# Mutating a minibinder against a bacterial nucleotidyltransferase domain

The target, a nucleotidyltransferase domain-containing protein from a Gemmatimonadota bacterium: MPVTSNPELPTPEAVAAALGPHFDTRPEITAVFLYGSAVDGGPSRDLDFAVYVDRSRVPSSGDVDLALALAAEFSEALARPADVVVINDAPLALRYAASRGPVVMARDAEAVARFKERTWDEYCDFRPVALGYLREGW

The starting minibinder, 75 residues long: MSKEEMLKKIIKELLELIDFAKNNPISEELKEELKEFFEKIIEAIPDKDIEELMFLEAELWKLKQKFLKEVRAKQ

The target site spans helix residues (Val64, Asp65, Leu68, Leu92 to Leu94, Tyr123, Phe126), strand residues (Asp83 to Val86) and loop residues (Tyr35, Asp89 to Pro91). The binder faces it with its third helix. Each trial mutates the incumbent, the best binder so far, and is compared with it. All structures and binding effects here are model predictions, not experimental findings.

## 1. What does Met54 to Glu do?

Prediction: The modelled interaction gets much weaker. Met54, on the third helix, lies against target Leu92, Tyr123 and Phe126, whereas the Glu variant cannot be placed reliably. This hydrophobic patch probably tolerates a charge poorly.

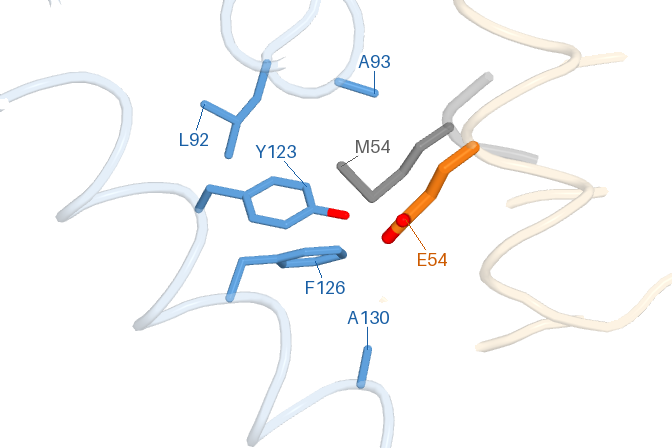
Met54 to Glu near target Leu92, Tyr123 and Phe126, with the old side chain gray, the new one orange and target residues blue. Only one of the repeated predictions is pictured each time, with dashes for its possible hydrogen bonds; the text goes by what most predictions agree on, which may be fewer bonds.

## 2. How does Glu51 to Asp fare?

Prediction: Binding is reduced in the model. Glu51 hydrogen-bonds to target Tyr123 and forms a salt bridge with Arg127. Asp keeps the charge but, one carbon shorter, apparently reaches neither and only grazes target Ala130.

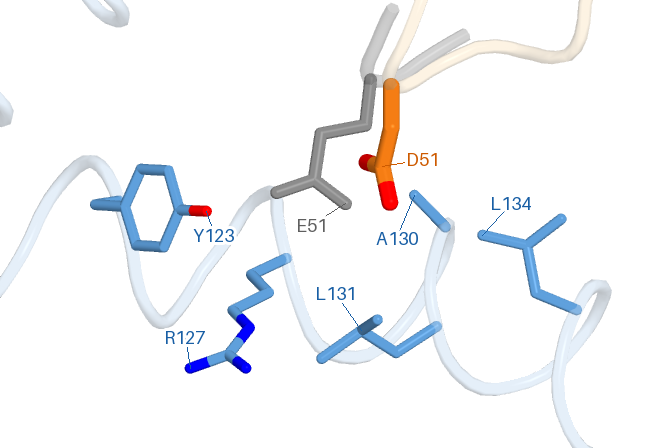
Glu51 to Asp beside target Tyr123, Arg127 and Ala130.

## 3. What follows from Trp61 to Val?

Prediction: Predicted binding is sharply reduced. Midway along the third helix, Trp61 covers target Val85, Ala90, Pro91 and Leu94. With Val, no dependable complex emerges. Though hydrophobic, it is probably too small to replace the broad ring.

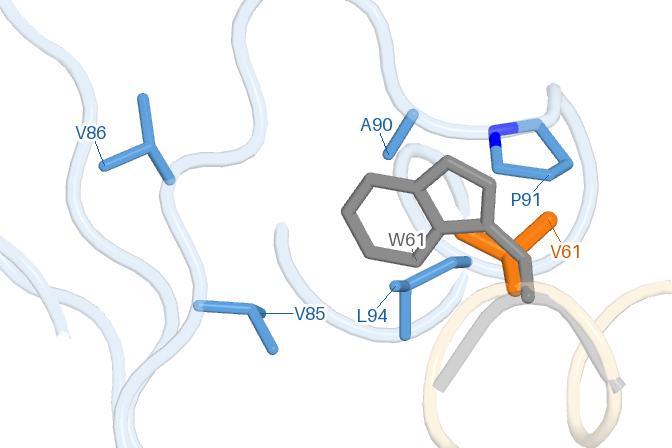
Trp61 to Val, overlaid on the incumbent's pose, with target Val85, Ala90, Pro91 and Leu94.

## 4. Does Pro25 to Gly matter?

Prediction: The modelled interaction gets weaker. Neither residue at this loop position stays in contact with the target, but binder Glu51 loses its salt bridge to target Arg127. A more flexible loop may unsettle the fold.

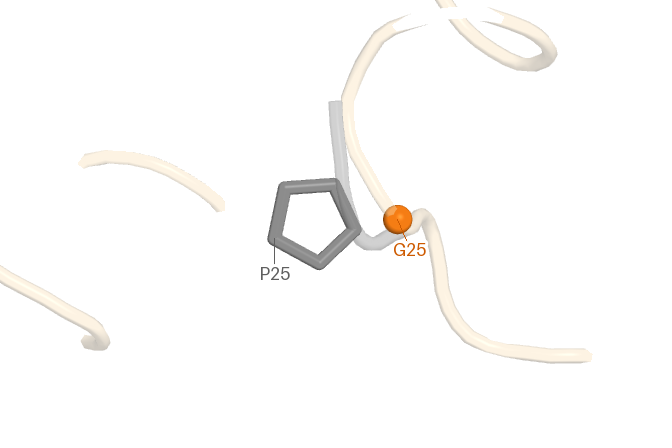
Pro25 to Gly, with no target residue close enough to draw.

## 5. What about Lys3 to Pro?

Prediction: Predicted binding is improved, and this becomes the incumbent. The contacts do not explain it: position 3, in the first helix, has no lasting target contact, and binder Glu51 even loses its hydrogen bond to target Tyr123. Proline may suit the start of a helix.

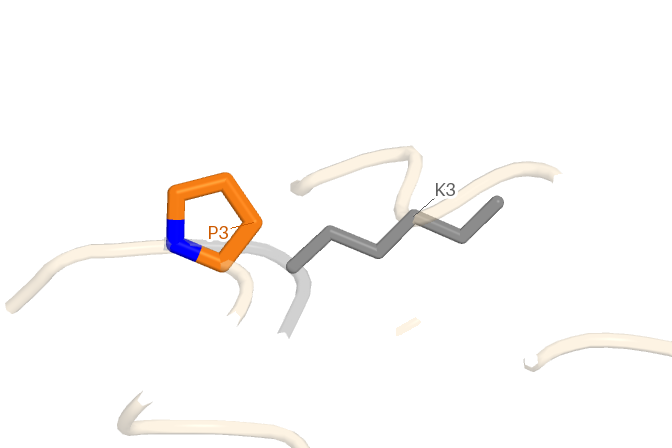
Lys3 to Pro, with no target residue within drawing range.

## 6. What is the effect of Lys48 to Pro?

Prediction: Computed binding is essentially unchanged, so Lys48 stays. Neither side chain in this loop engages the target steadily. Binder Lys62 loses contact with target Leu94, at no evident cost.

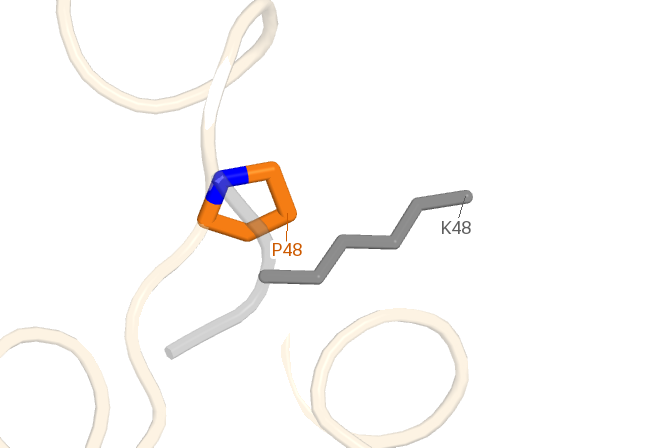
Lys48 to Pro, with no target residue near enough to show.

## 7. How do Ile50 to Met and Lys69 to Ser fare together?

Prediction: The pair weakens the modelled interaction. Met50 keeps Ile's contact with target Phe126 and adds Ala130. Lys69 forms a salt bridge with target Asp83 and a hydrogen bond to the Val84 backbone, while Ser only brushes target Val64 and Leu68. Losing those polar bonds is the likelier cause, though neither mutation is tested alone.

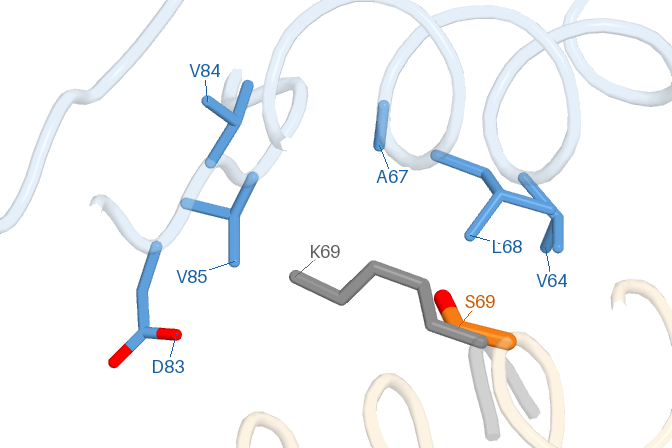
Lys69 to Ser near target Leu68, Asp83 and Val84.

## 8. What comes of Glu57 to Leu with Ala73 to Trp?

Prediction: Predicted binding falls steeply. In the incumbent, Glu57 rests on target Pro91, and Ala73, near the binder's end, on target Leu68. The variant has no reliable placement. Trp may be too bulky, or Glu57 may be needed; this trial cannot separate the two.

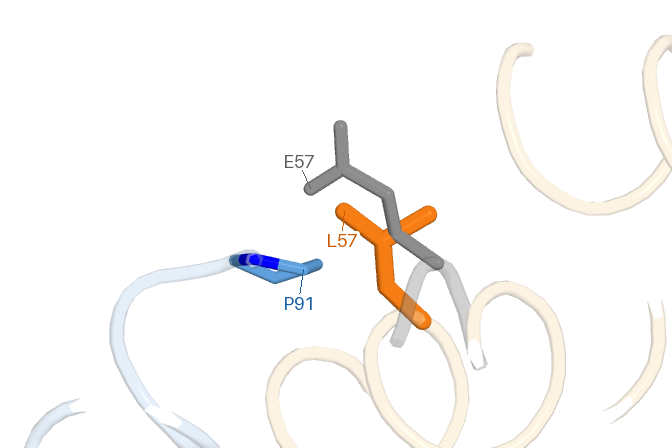
Glu57 to Leu beside target Pro91.

## 9. And Ile50 to Met with Ala73 to Leu?

Prediction: The modelled interaction gets stronger, and both mutations are carried forward. Met50 again spans target Phe126 and Ala130, while Leu73 offers target Leu68 a larger hydrophobic side chain. Binder Lys62 also gains a hydrogen bond to target Tyr35. Better packing at the helix ends is plausible, but neither mutation can be credited alone.

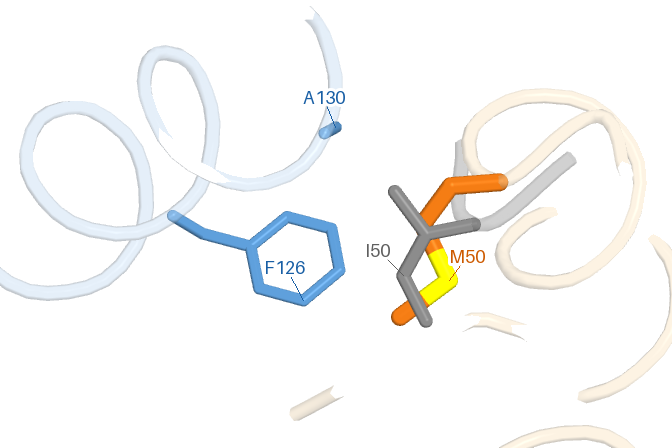
Ile50 to Met beside target Phe126 and Ala130.

## 10. What does Asp49 to Glu change?

Prediction: Predicted binding is reduced. Asp49, in the loop before the third helix, has no persistent target contact, and Glu merely skims target Leu134. Binder Lys62 loses its bond to target Tyr35, but the contacts give no clear explanation. Asp may cap the helix better.

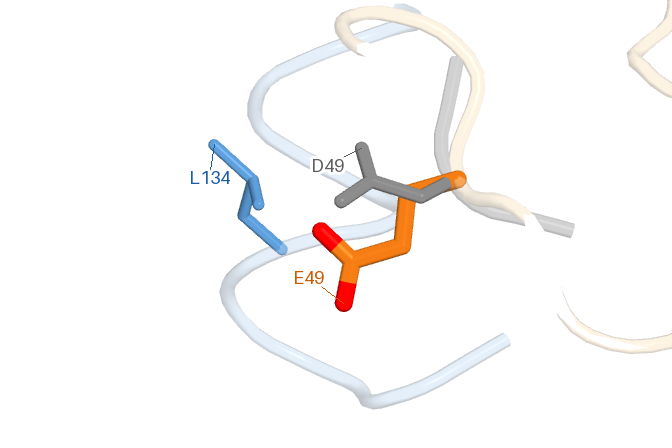
Asp49 to Glu near target Leu134.

## 11. How does Lys69 to Leu turn out?

Prediction: The interaction becomes far weaker in the model. Leu lies against target Val64, Ala67 and Leu68, but gives up the bonds to Asp83 and the Val84 backbone. Hydrophobic packing apparently cannot replace the lysine's charged tip.

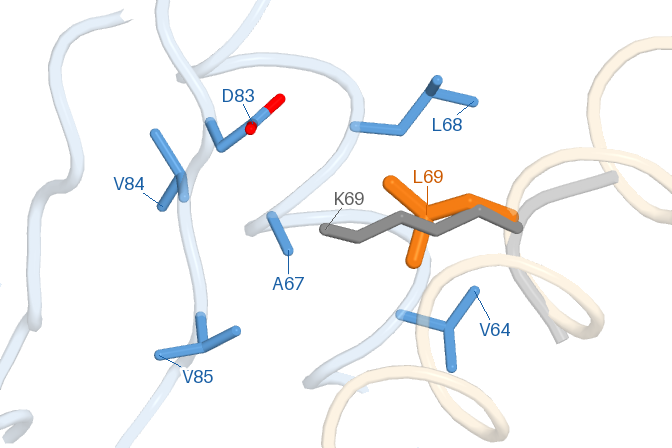
Lys69 to Leu among target Val64, Ala67, Leu68, Asp83 and Val84.

## 12. What happens with Asp49 to Ile and Arg72 to Tyr?

Prediction: Predicted binding is greatly reduced. Arg72 lies across target Val64, Asp65 and Leu68, forming a salt bridge with Asp65, while binder Asp49 has no regular partner on the target. No convincing complex is found for the variant. Losing the salt bridge could be responsible, as could altering the loop.

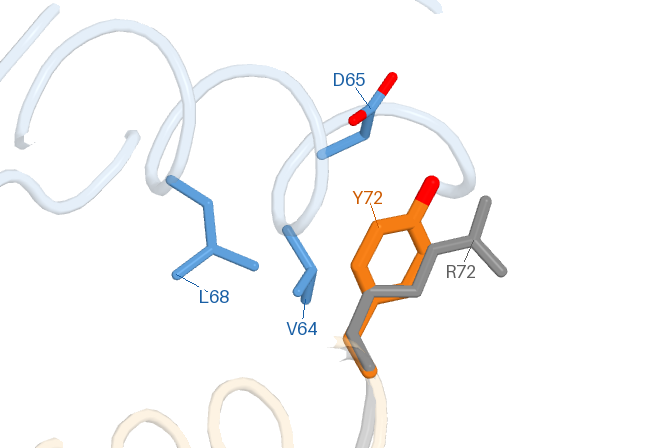
Arg72 to Tyr beside target Val64, Asp65 and Leu68.

## 13. Does Lys62 to Arg make a difference?

Prediction: Modelled binding stays about the same, and the incumbent stands. Like Lys, Arg hydrogen-bonds to target Tyr35 and touches Leu94. It adds packing on Tyr35 and a salt bridge with target Asp48, which perhaps only repay the cost of shedding water.

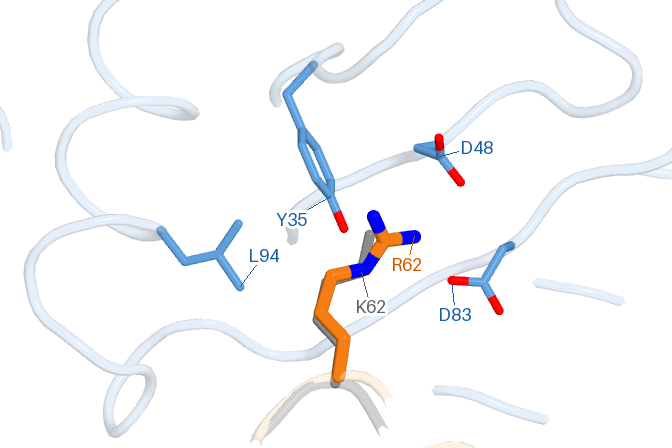
Lys62 to Arg near target Tyr35, Asp48 and Leu94.

## 14. What does Arg72 to Gly bring?

Prediction: The modelled interaction weakens drastically, and the binder's position becomes uncertain. Gly removes both the salt bridge to target Asp65 and the packing on target Val64 and Leu68, and may also loosen the helix. Unlike trial 12, this isolates position 72.

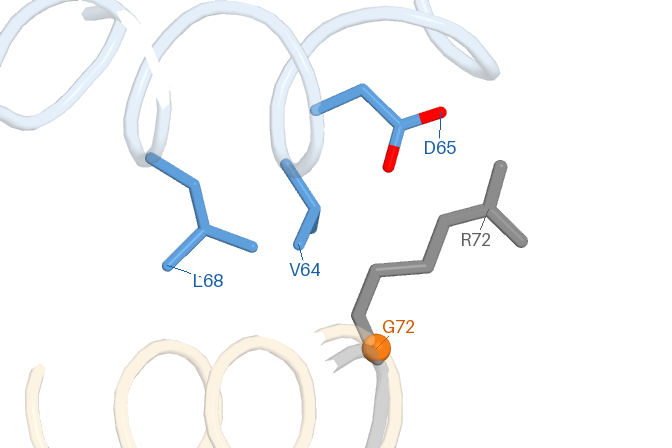
Arg72 to Gly beside target Val64, Asp65 and Leu68.

## 15. How do Ala58 to Leu and Lys69 to Asn perform?

Prediction: Predicted binding drops heavily, with no trustworthy complex. Ala58 lightly touches target Pro91, Ala93 and Leu94, where Leu might not fit. Asn69 is uncharged and probably too short to replace the lysine's bonds to target Asp83 and Val84. Either mutation could be the cause.

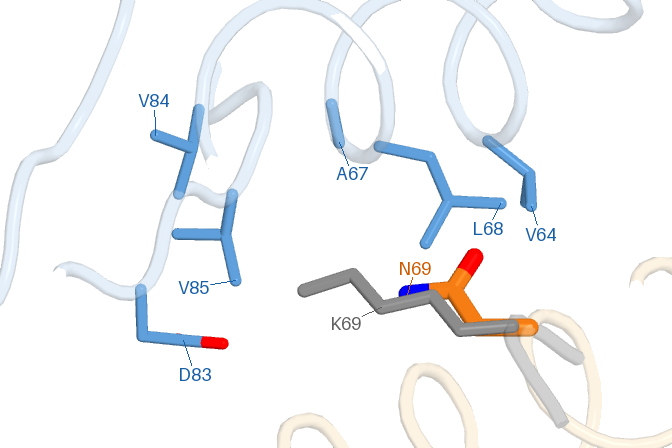
Lys69 to Asn, overlaid on the incumbent's pose, near target Leu68, Asp83 and Val84.

## 16. What is the result of Lys62 to Leu?

Prediction: Predicted binding is improved, and Leu62 is kept. It gives up the hydrogen bond to target Tyr35, retains Leu94 and adds Val85, both also touched by binder Trp61. Since Arg brings no gain here, this spot seems to reward hydrophobic packing over polar bonds.

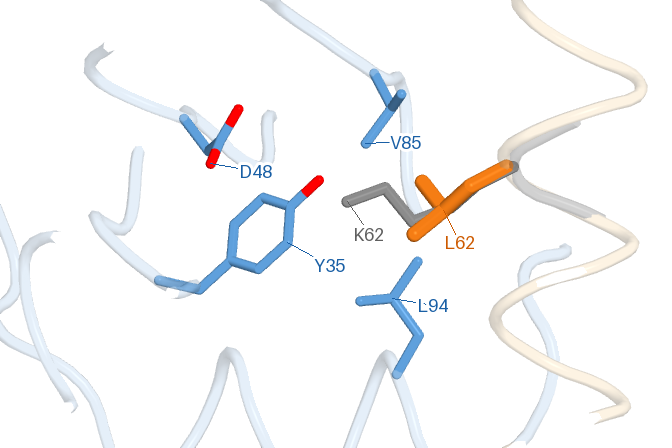
Lys62 to Leu among target Tyr35, Val85 and Leu94.

## 17. What about binder Leu68 to Asn?

Prediction: The modelled interaction gets weaker. The binder's Leu68 sits against target Val64, which Asn scarcely reaches. A polar amide probably suits that nonpolar surface poorly, and new contacts from binder Phe55 and Ala58 to target Ala93 and Leu94, respectively, do not compensate.

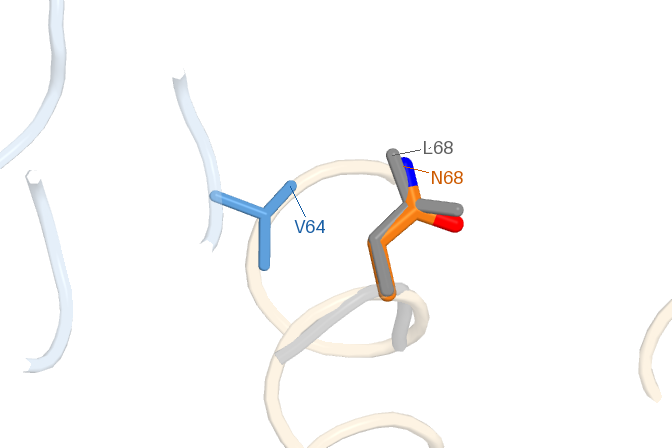
Binder Leu68 to Asn beside target Val64.

## What does this target want from a binder?

The best design, from trial 16, carries Lys3 to Pro, Ile50 to Met, Lys62 to Leu and Ala73 to Leu. Its predicted binding is much stronger than the starting design's, and its interface is modelled with confidence.

Its sequence: MSPEEMLKKIIKELLELIDFAKNNPISEELKEELKEFFEKIIEAIPDKDMEELMFLEAELWLLKQKFLKEVRLKQ

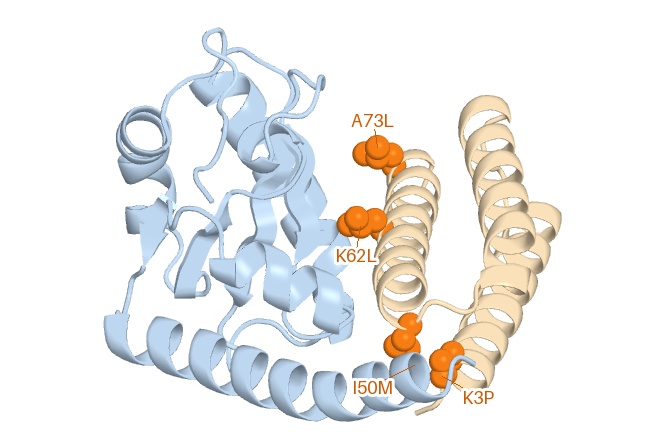
The final complex, with the target pale blue, the binder pale orange and side chains that differ from the start as orange spheres.

The predictions favor one long helix with a largely hydrophobic face. Binder Met54 fits against target Leu92, Tyr123 and Phe126. The large ring of binder Trp61 covers target Val85, Ala90, Pro91 and Leu94, with Leu62 alongside, and binder Leu68 meets target Val64. Binder Met50 and Leu73, favored as a pair, reach target Phe126 and Leu68, respectively.

Near the helix's end, the predictions favor two long, positively charged side chains: Lys69 for target Asp83 and the Val84 backbone, and Arg72 for target Asp65. They disfavor replacing either, putting a negative charge at binder position 54, shrinking Trp61 or making binder position 68 polar. Shortening binder Glu51, or swapping Pro25 for Gly or Asp49 for Glu in its loops, is also predicted to weaken binding.